Client: The target is RelE, an addiction module toxin from Sphingomonadales, possibly just one domain of it. The site is a mostly helical surface with a short stretch of strand beside it.

Target sequence: MPTLKWTQQATDDLWAIDAWLEENASGEIALATLAAIRSRAYFLENFPHGGRPIGDGVRVLRVINTPHLIVYRLSGDGINILRVHHEREDWQIEL

Starting minibinder, 63 residues: MTEKDRIRIKYAKKFKAFDKELAEIKDALRRGIDIPKNMRKLRELAKANRAVMKEFADLLRAL

Predicted starting complex, target first:
Amino acid sequence: MPTLKWTQQATDDLWAIDAWLEENASGEIALATLAAIRSRAYFLENFPHGGRPIGDGVRVLRVINTPHLIVYRLSGDGINILRVHHEREDWQIEL
Amino acid sequence: MTEKDRIRIKYAKKFKAFDKELAEIKDALRRGIDIPKNMRKLRELAKANRAVMKEFADLLRAL
């Protein structure tokens, strides 16, 4: 099983998401959203190729029931979570 | 193992505990068990998670 690591940028992304949701929705929604993002990242430990490839070993995985995308790279010894983006879903953007 | 890696492992355990407790609270609420108490626990858990997230982000940024 590959080891899952969160980069500094991905950690900062999570903090920004938490802060935005706490200010614009609620602390409860922020907690549930972060839990969903973490749960989706743990999915990659069992299914590292679950995300859509976008080049240079980088893949994108949609966090179900949220507007968030996990951007990650596979390496020889693990999975590196590079970013967590907010992305609007429409028929021009598929995960 | 780097100091950043040690911090990541420590906080991963904290976040897994938060996520487990959230699942338990949500299950209790879905079953209608002690709704006022579980809503209070949910609010307290949300505050604790936010504080730990800030602490984690600050520690990684400082290194």
């Amino acid at each position: 099983m590959p080891t899952l690591k969160w980069t500094q940028q991905a950690t900062d992304d999570l903090w920004a998401i938490d802060a935005w949701l706490e200010e614009n929705a609620s602390g409860e929604i922020a907690l549930a959203t972060l839990a969903a993002i973490r749960s989706r990242a743990y999915f990659l430990e069992n299914f590292p190729h679950g995300g859509r490839p976008i080049g240079d070993g980088v893949r994108v995985l949609r966090v179900i029931n949220t507007p968030h995308l996990i951007v990650y790279r596979l390496s020889g010894d693990g999975i590196n979570i590079l970013r967590v983006h907010h992305e609007r879903e429409d028929w021009q953007i598929e995960l | 193992m780097t100091e950043k890696d040690r911090i990541r492992i420590k906080y991963a355990k904290k976040f897994k505990a938060f996520d487990k407790e959230l699942a338990e609270i949500k299950d209790a609420l879905r079953r209608g068990i002690d709704i006022p108490k579980n809503m209070r626990k949910l609010r307290e858990l949300a505050k604790a998670n936010r504080a730990v997230m800030k602490e984690f982000a600050d520690l990684l940024r400082a290194l």

How should I read the comparisons?

Consultant: Every structure and binding effect here is a computed prediction, not an experimental finding. Each variant carries substitutions in the binder and is compared with the parent, the best design so far.

Client: What does A57M/R61E do in binder helix 2?

Consultant: A57 grazes target Q8 and T11, and R61 forms a salt bridge with target D12. Predicted binding is weaker, so the parent stays. The variant has no reliable pose, but a glutamate facing D12 would plausibly turn attraction into repulsion.

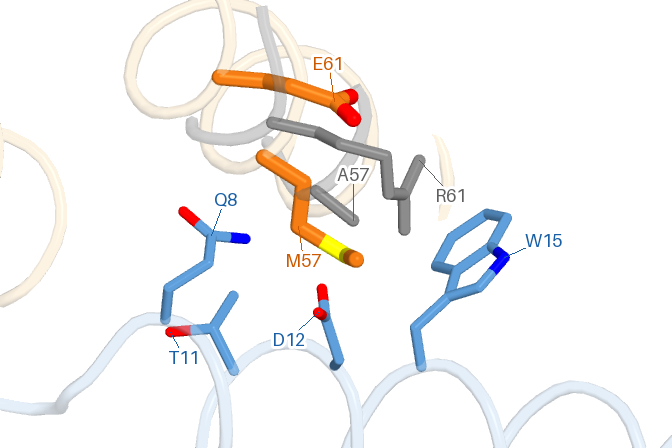
A57M/R61E near target Q8, T11, D12 and W15, with old side chains gray, new ones orange and target residues blue. Here and below, any dashes link polar atoms that lie close in one sampled model; only those that persist from model to model count as bonds in the text.

Client: And R8M/L22Q, in helix 1?

Consultant: R8 hydrogen-bonds to the backbone of target W6, while L22 rests against target L31. This variant underperforms in silico and cannot be placed with confidence. Methionine's side chain cannot donate that bond, and glutamine is a polar partner for leucine, so either could contribute.

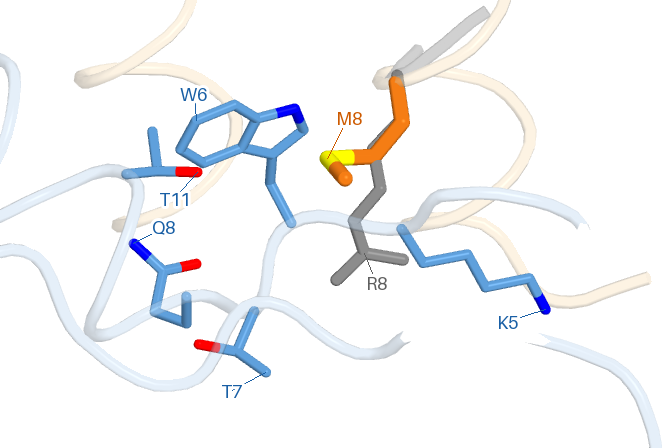
R8M laid onto the parent's pose, near target K5, W6 and T7.

Client: What about F15D/D19K?

Consultant: F15 lies against target R38, and D19 touches target A35 and pairs with R38's charge. The modelled interaction gets much weaker. No dependable pose emerges, but the likely costs are losing an aromatic surface and putting a positive lysine where the arginine's acidic partner sits.

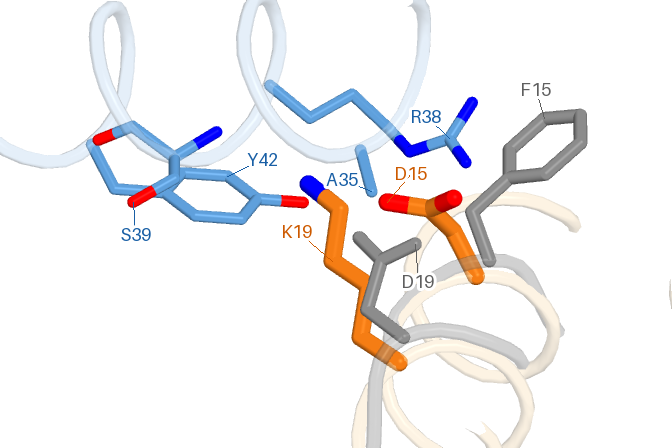
F15D/D19K laid onto the parent's pose, near target A35, R38 and Y42.

Client: How does V52T/M53L fare?

Consultant: In helix 2, V52 has no persistent target contact, whereas M53 sits among target L14, W15 and L34. Predicted binding is much stronger, and this becomes the parent. L53 keeps those neighbours and adds target D18, while T52 stays off the interface. The less flexible leucine may fit this hydrophobic patch better, though neither substitution is tested alone.

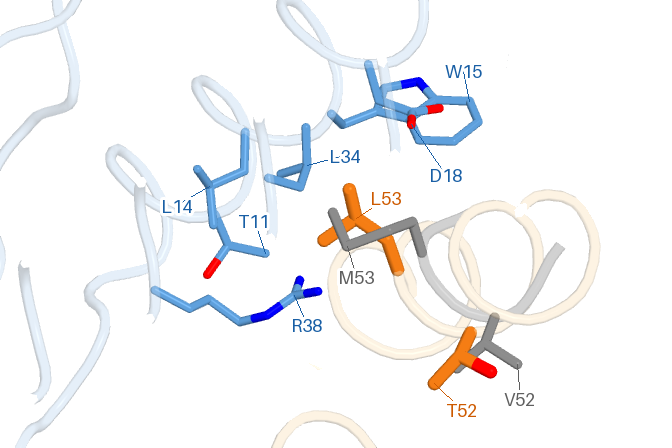
V52T/M53L with target L14, W15, D18 and L34.

Client: On that parent, what happens with R50V/K54V?

Consultant: Both original residues lean on target W15, and R50 also touches target E22 and forms a salt bridge with target D18. The pair is predicted to be strongly deleterious. The pose is uncertain, but valines are probably too short to cover the tryptophan, carry no charge and suit helices poorly.

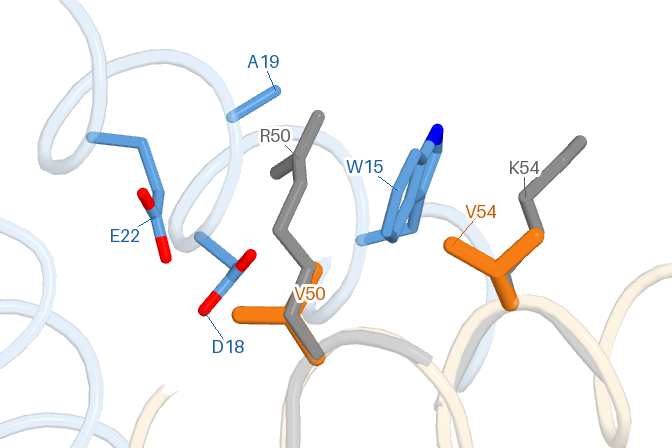
R50V/K54V laid onto the parent's pose, near target W15, D18 and E22.

Client: What about R8E/F15I?

Consultant: R8 lies along target K5 and bonds to the target's W6 backbone, and F15 covers target R38. The variant underperforms by a wide margin in silico. E8 only brushes K5 and W6, I15 still meets R38, and binder L53 loses target L34. Losing the backbone bond may matter, as may the smaller side chain at 15.

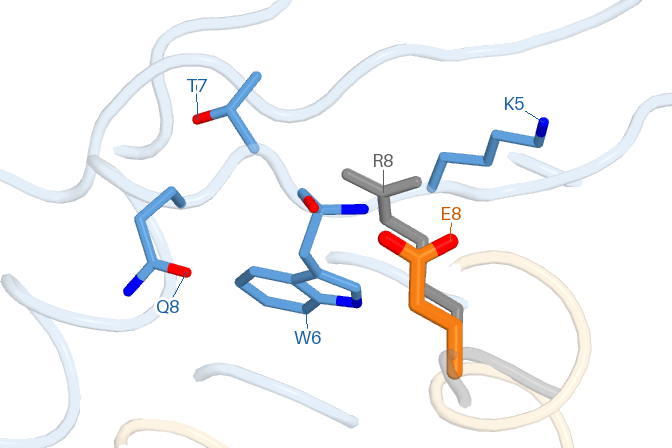
R8E with target K5, W6, T7 and Q8.

Client: And K16Y/L60N, one in each helix?

Consultant: K16 contacts target Y42, and L60 contacts target T11. Predicted binding is much weaker. Y16 hardly reaches Y42, and although N60 hydrogen-bonds to T11, binder R8 loses its bond to target W6. A new polar contact apparently does not repay the lost packing.

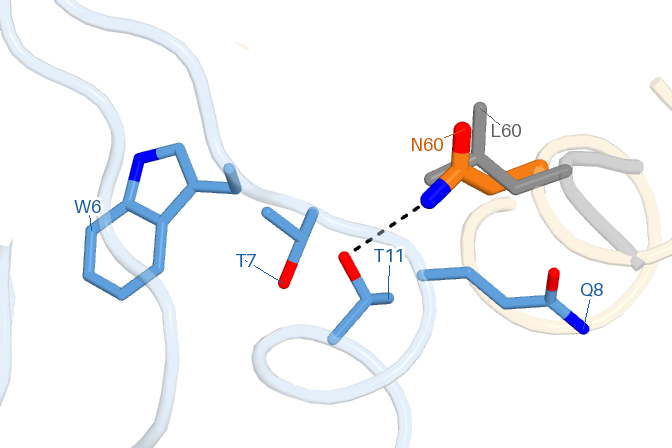
L60N with target W6, T7, Q8 and T11.

Client: What does R8H/L45M do?

Consultant: R8 holds the target strand at K5 and W6, and L45 in helix 2 rests on target L31. Together the substitutions are predicted to be neutral, and the parent stays. H8 keeps both strand contacts, suggesting that arginine is not essential, while M45 only skims L31. Elsewhere, binder K16, F18 and F56 gain target E45, L31 and W6 respectively, and binder L53 loses target D18. The gains and losses may cancel.

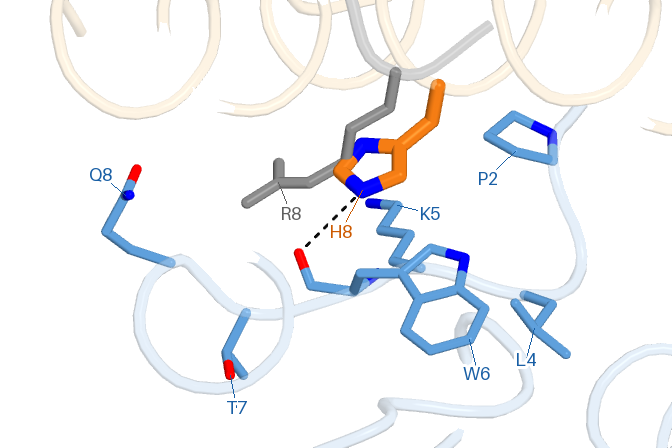
R8H with target K5, W6 and their neighbours.

Client: How about L22W/L42I?

Consultant: L22 meets target L31, and L42 meets target E28. The modelled interaction gets far weaker, with no trustworthy pose. Tryptophan may be too bulky here, or the beta-branched isoleucine may sit poorly in helix 2.

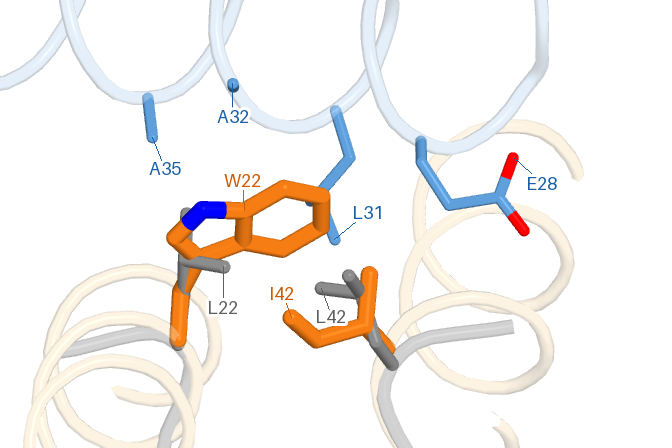
L22W/L42I laid onto the parent's pose, near target E28, L31, A32 and A35.

Client: What happens with N49H/A57R?

Consultant: In helix 2, N49 touches target L31 and hydrogen-bonds to target R38, while A57 scarcely reaches target T11 and D12. This variant outperforms the parent in silico and replaces it. H49 keeps both contacts and adds target L34. R57 lies across target T11 and W15 and forms a salt bridge with D12. Both larger side chains seem to fill spare room while finding polar partners.

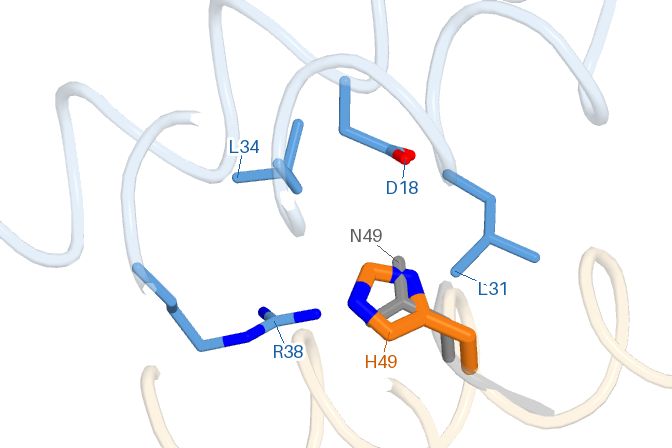
N49H with target D18, L31, L34 and R38.

Client: And R8L/K16L?

Consultant: R8 still engages target K5 and W6, and K16 lies against target Y42. The combination is predicted to be harmful. Neither leucine keeps a steady contact. Binder D5 loses target K5, and binder R57 loses target T11 and D12, despite added packing at target A32 and E28. Without the backbone bond, that end of the binder may loosen.

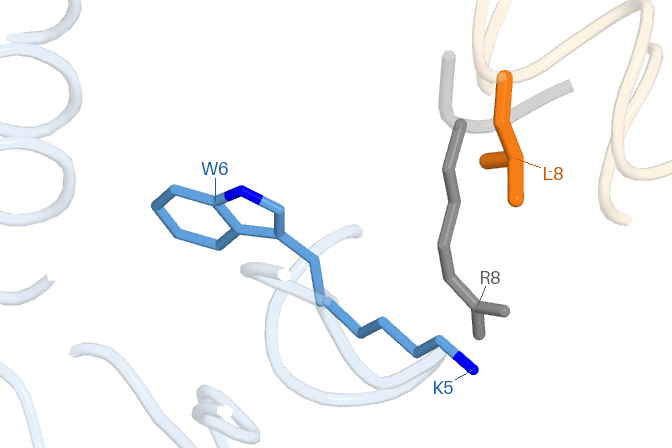
R8L with target K5 and W6.

Client: What about H49N/R57M?

Consultant: H49 contacts target L31, L34 and R38, and R57 contacts target T11, W15 and D12. Predicted binding is far weaker. N49 gives up L34, M57 keeps the packing but not the salt bridge, and binder R8 now sits near the like charge of target K5. This suggests that bulk at 57 is not enough, although the reversal at 49 may share the cost.

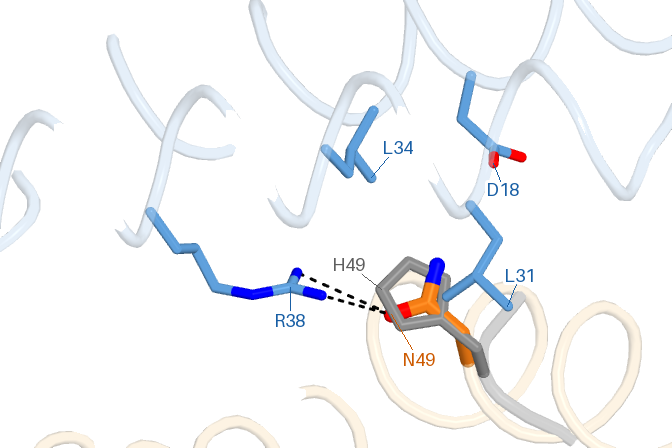
H49N with target D18, L31, L34 and R38.

Client: How does D5E/A46Q compare?

Consultant: D5 in helix 1 forms a salt bridge with target K5, and A46 in helix 2 nestles against target G27 and L31. In silico, the variant underperforms badly. E5 has no lasting contact despite retaining the charge. Q46 adds target E28, but binder R43 loses it. The close approach to G27 may favor a small residue, and the bridge may depend on side-chain length.

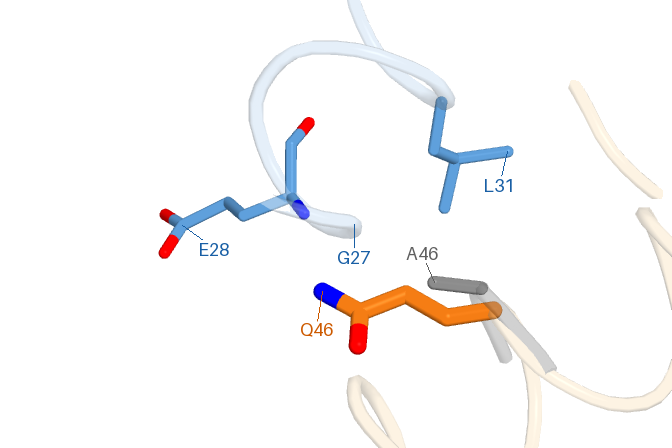
A46Q with target G27, E28 and L31.

Client: And F15Y/R50A?

Consultant: F15 lies on target R38, and R50 spans target W15, D18 and E22. These substitutions are predicted to be very harmful, and the binder's placement becomes uncertain. Stripping R50 of its reach and charge is a plausible cause, but the added hydroxyl at 15 cannot be excluded.

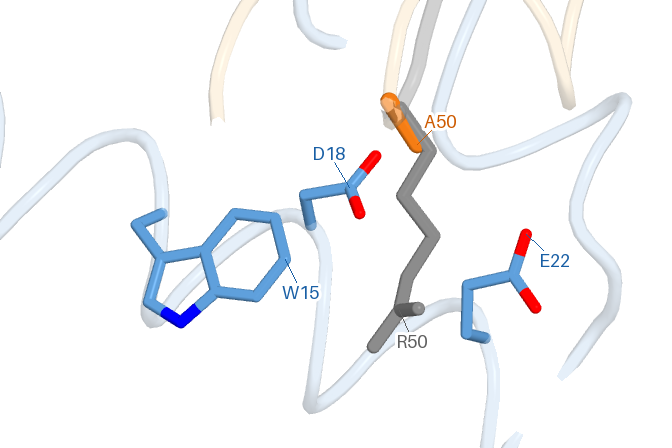
R50A laid onto the parent's pose, near target W15, D18 and E22.

Client: What does L42G/R61I do?

Consultant: L42 rests on target E28. R61 touches target Q8, shares a backbone hydrogen bond with it and pairs with target D12. The modelled interaction gets weaker. G42 and I61 only graze E28 and Q8, and binder R57 loses target T11, though binder L22 gains target A32. The missing salt bridge and reduced packing probably both count.

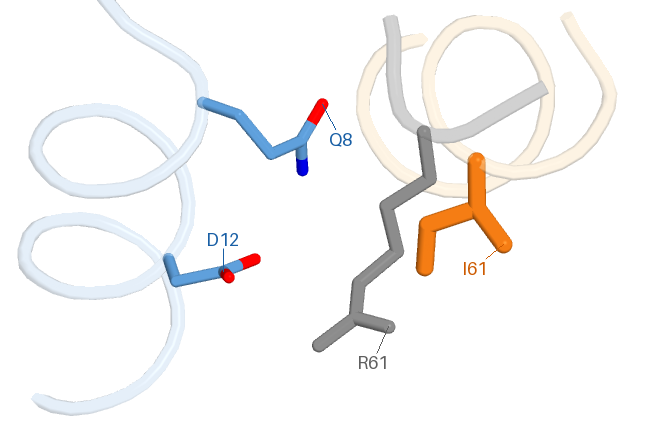
R61I with target Q8 and D12.

Client: What about K4E/R8N?

Consultant: K4 in helix 1 has no stable target partner, and R8 touches target K5 and bonds to the target's W6 backbone. Predicted binding is stronger, so both substitutions are kept. E4 lies against K5 and forms a salt bridge with it, while N8 preserves both of arginine's contacts. Binder L60 gains target Q8 as binder R61 loses its hydrogen bond there. Exchanging positive charges for an acid and a neutral donor probably suits the target lysine.

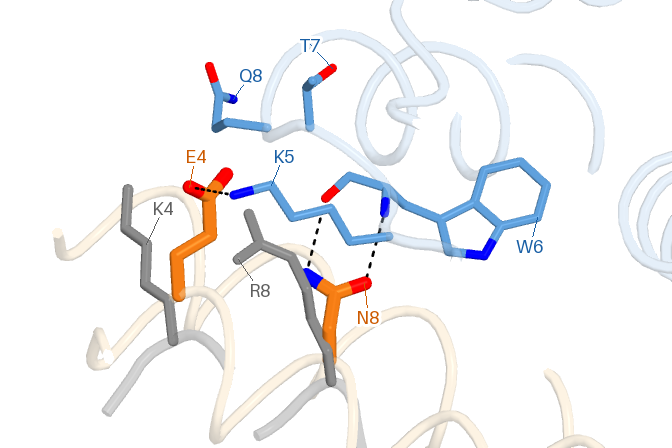
K4E/R8N with target K5, W6, T7 and Q8.

Client: Which design is best overall?

Consultant: The one carrying K4E/R8N/N49H/V52T/M53L/A57R. Its predicted binding is much stronger than the starting design's, and its interface is modelled with confidence.

Final sequence: MTEEDRINIKYAKKFKAFDKELAEIKDALRRGIDIPKNMRKLRELAKAHRATLKEFRDLLRAL

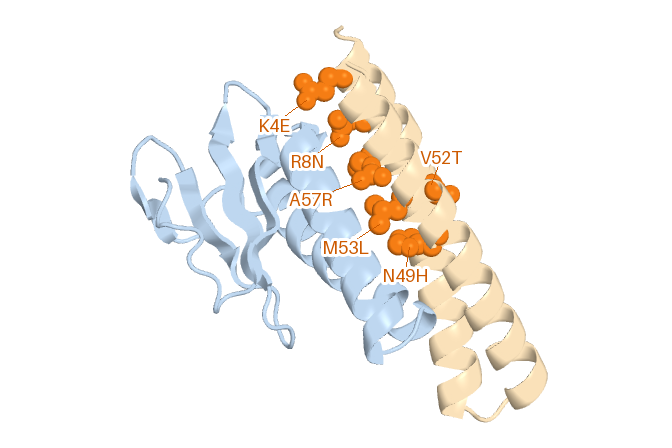
The whole final complex, with the target pale blue, the binder pale orange and side chains that differ from the start as orange spheres.

Client: So what does this target want from a binder?

Consultant: Because the substitutions come in pairs, single-position preferences are inferences. Along binder helix 2, the predictions favor leucine at 53 against target L14, W15 and L34, and histidine at 49 to combine packing with a hydrogen bond to target R38. They favor long positive side chains around these: R50 for target D18, R57 and R61 for target D12, and K54 over target W15.

On helix 1, they favor acids at 4 and 5 beside target K5, with aspartate at 5, and a hydrogen-bond donor at 8 for the target's W6 backbone. Binder F15 and D19 give target R38 an aromatic face and an opposite charge, and K16 covers target Y42. Leucines at binder 22, 42 and 60 and a small residue at 46 complete the packing.

The predictions argue against like charges facing target K5, D12 or R38, nonpolar residues at binder 8, short side chains at 50 and 54, and extra bulk at 22 or 46.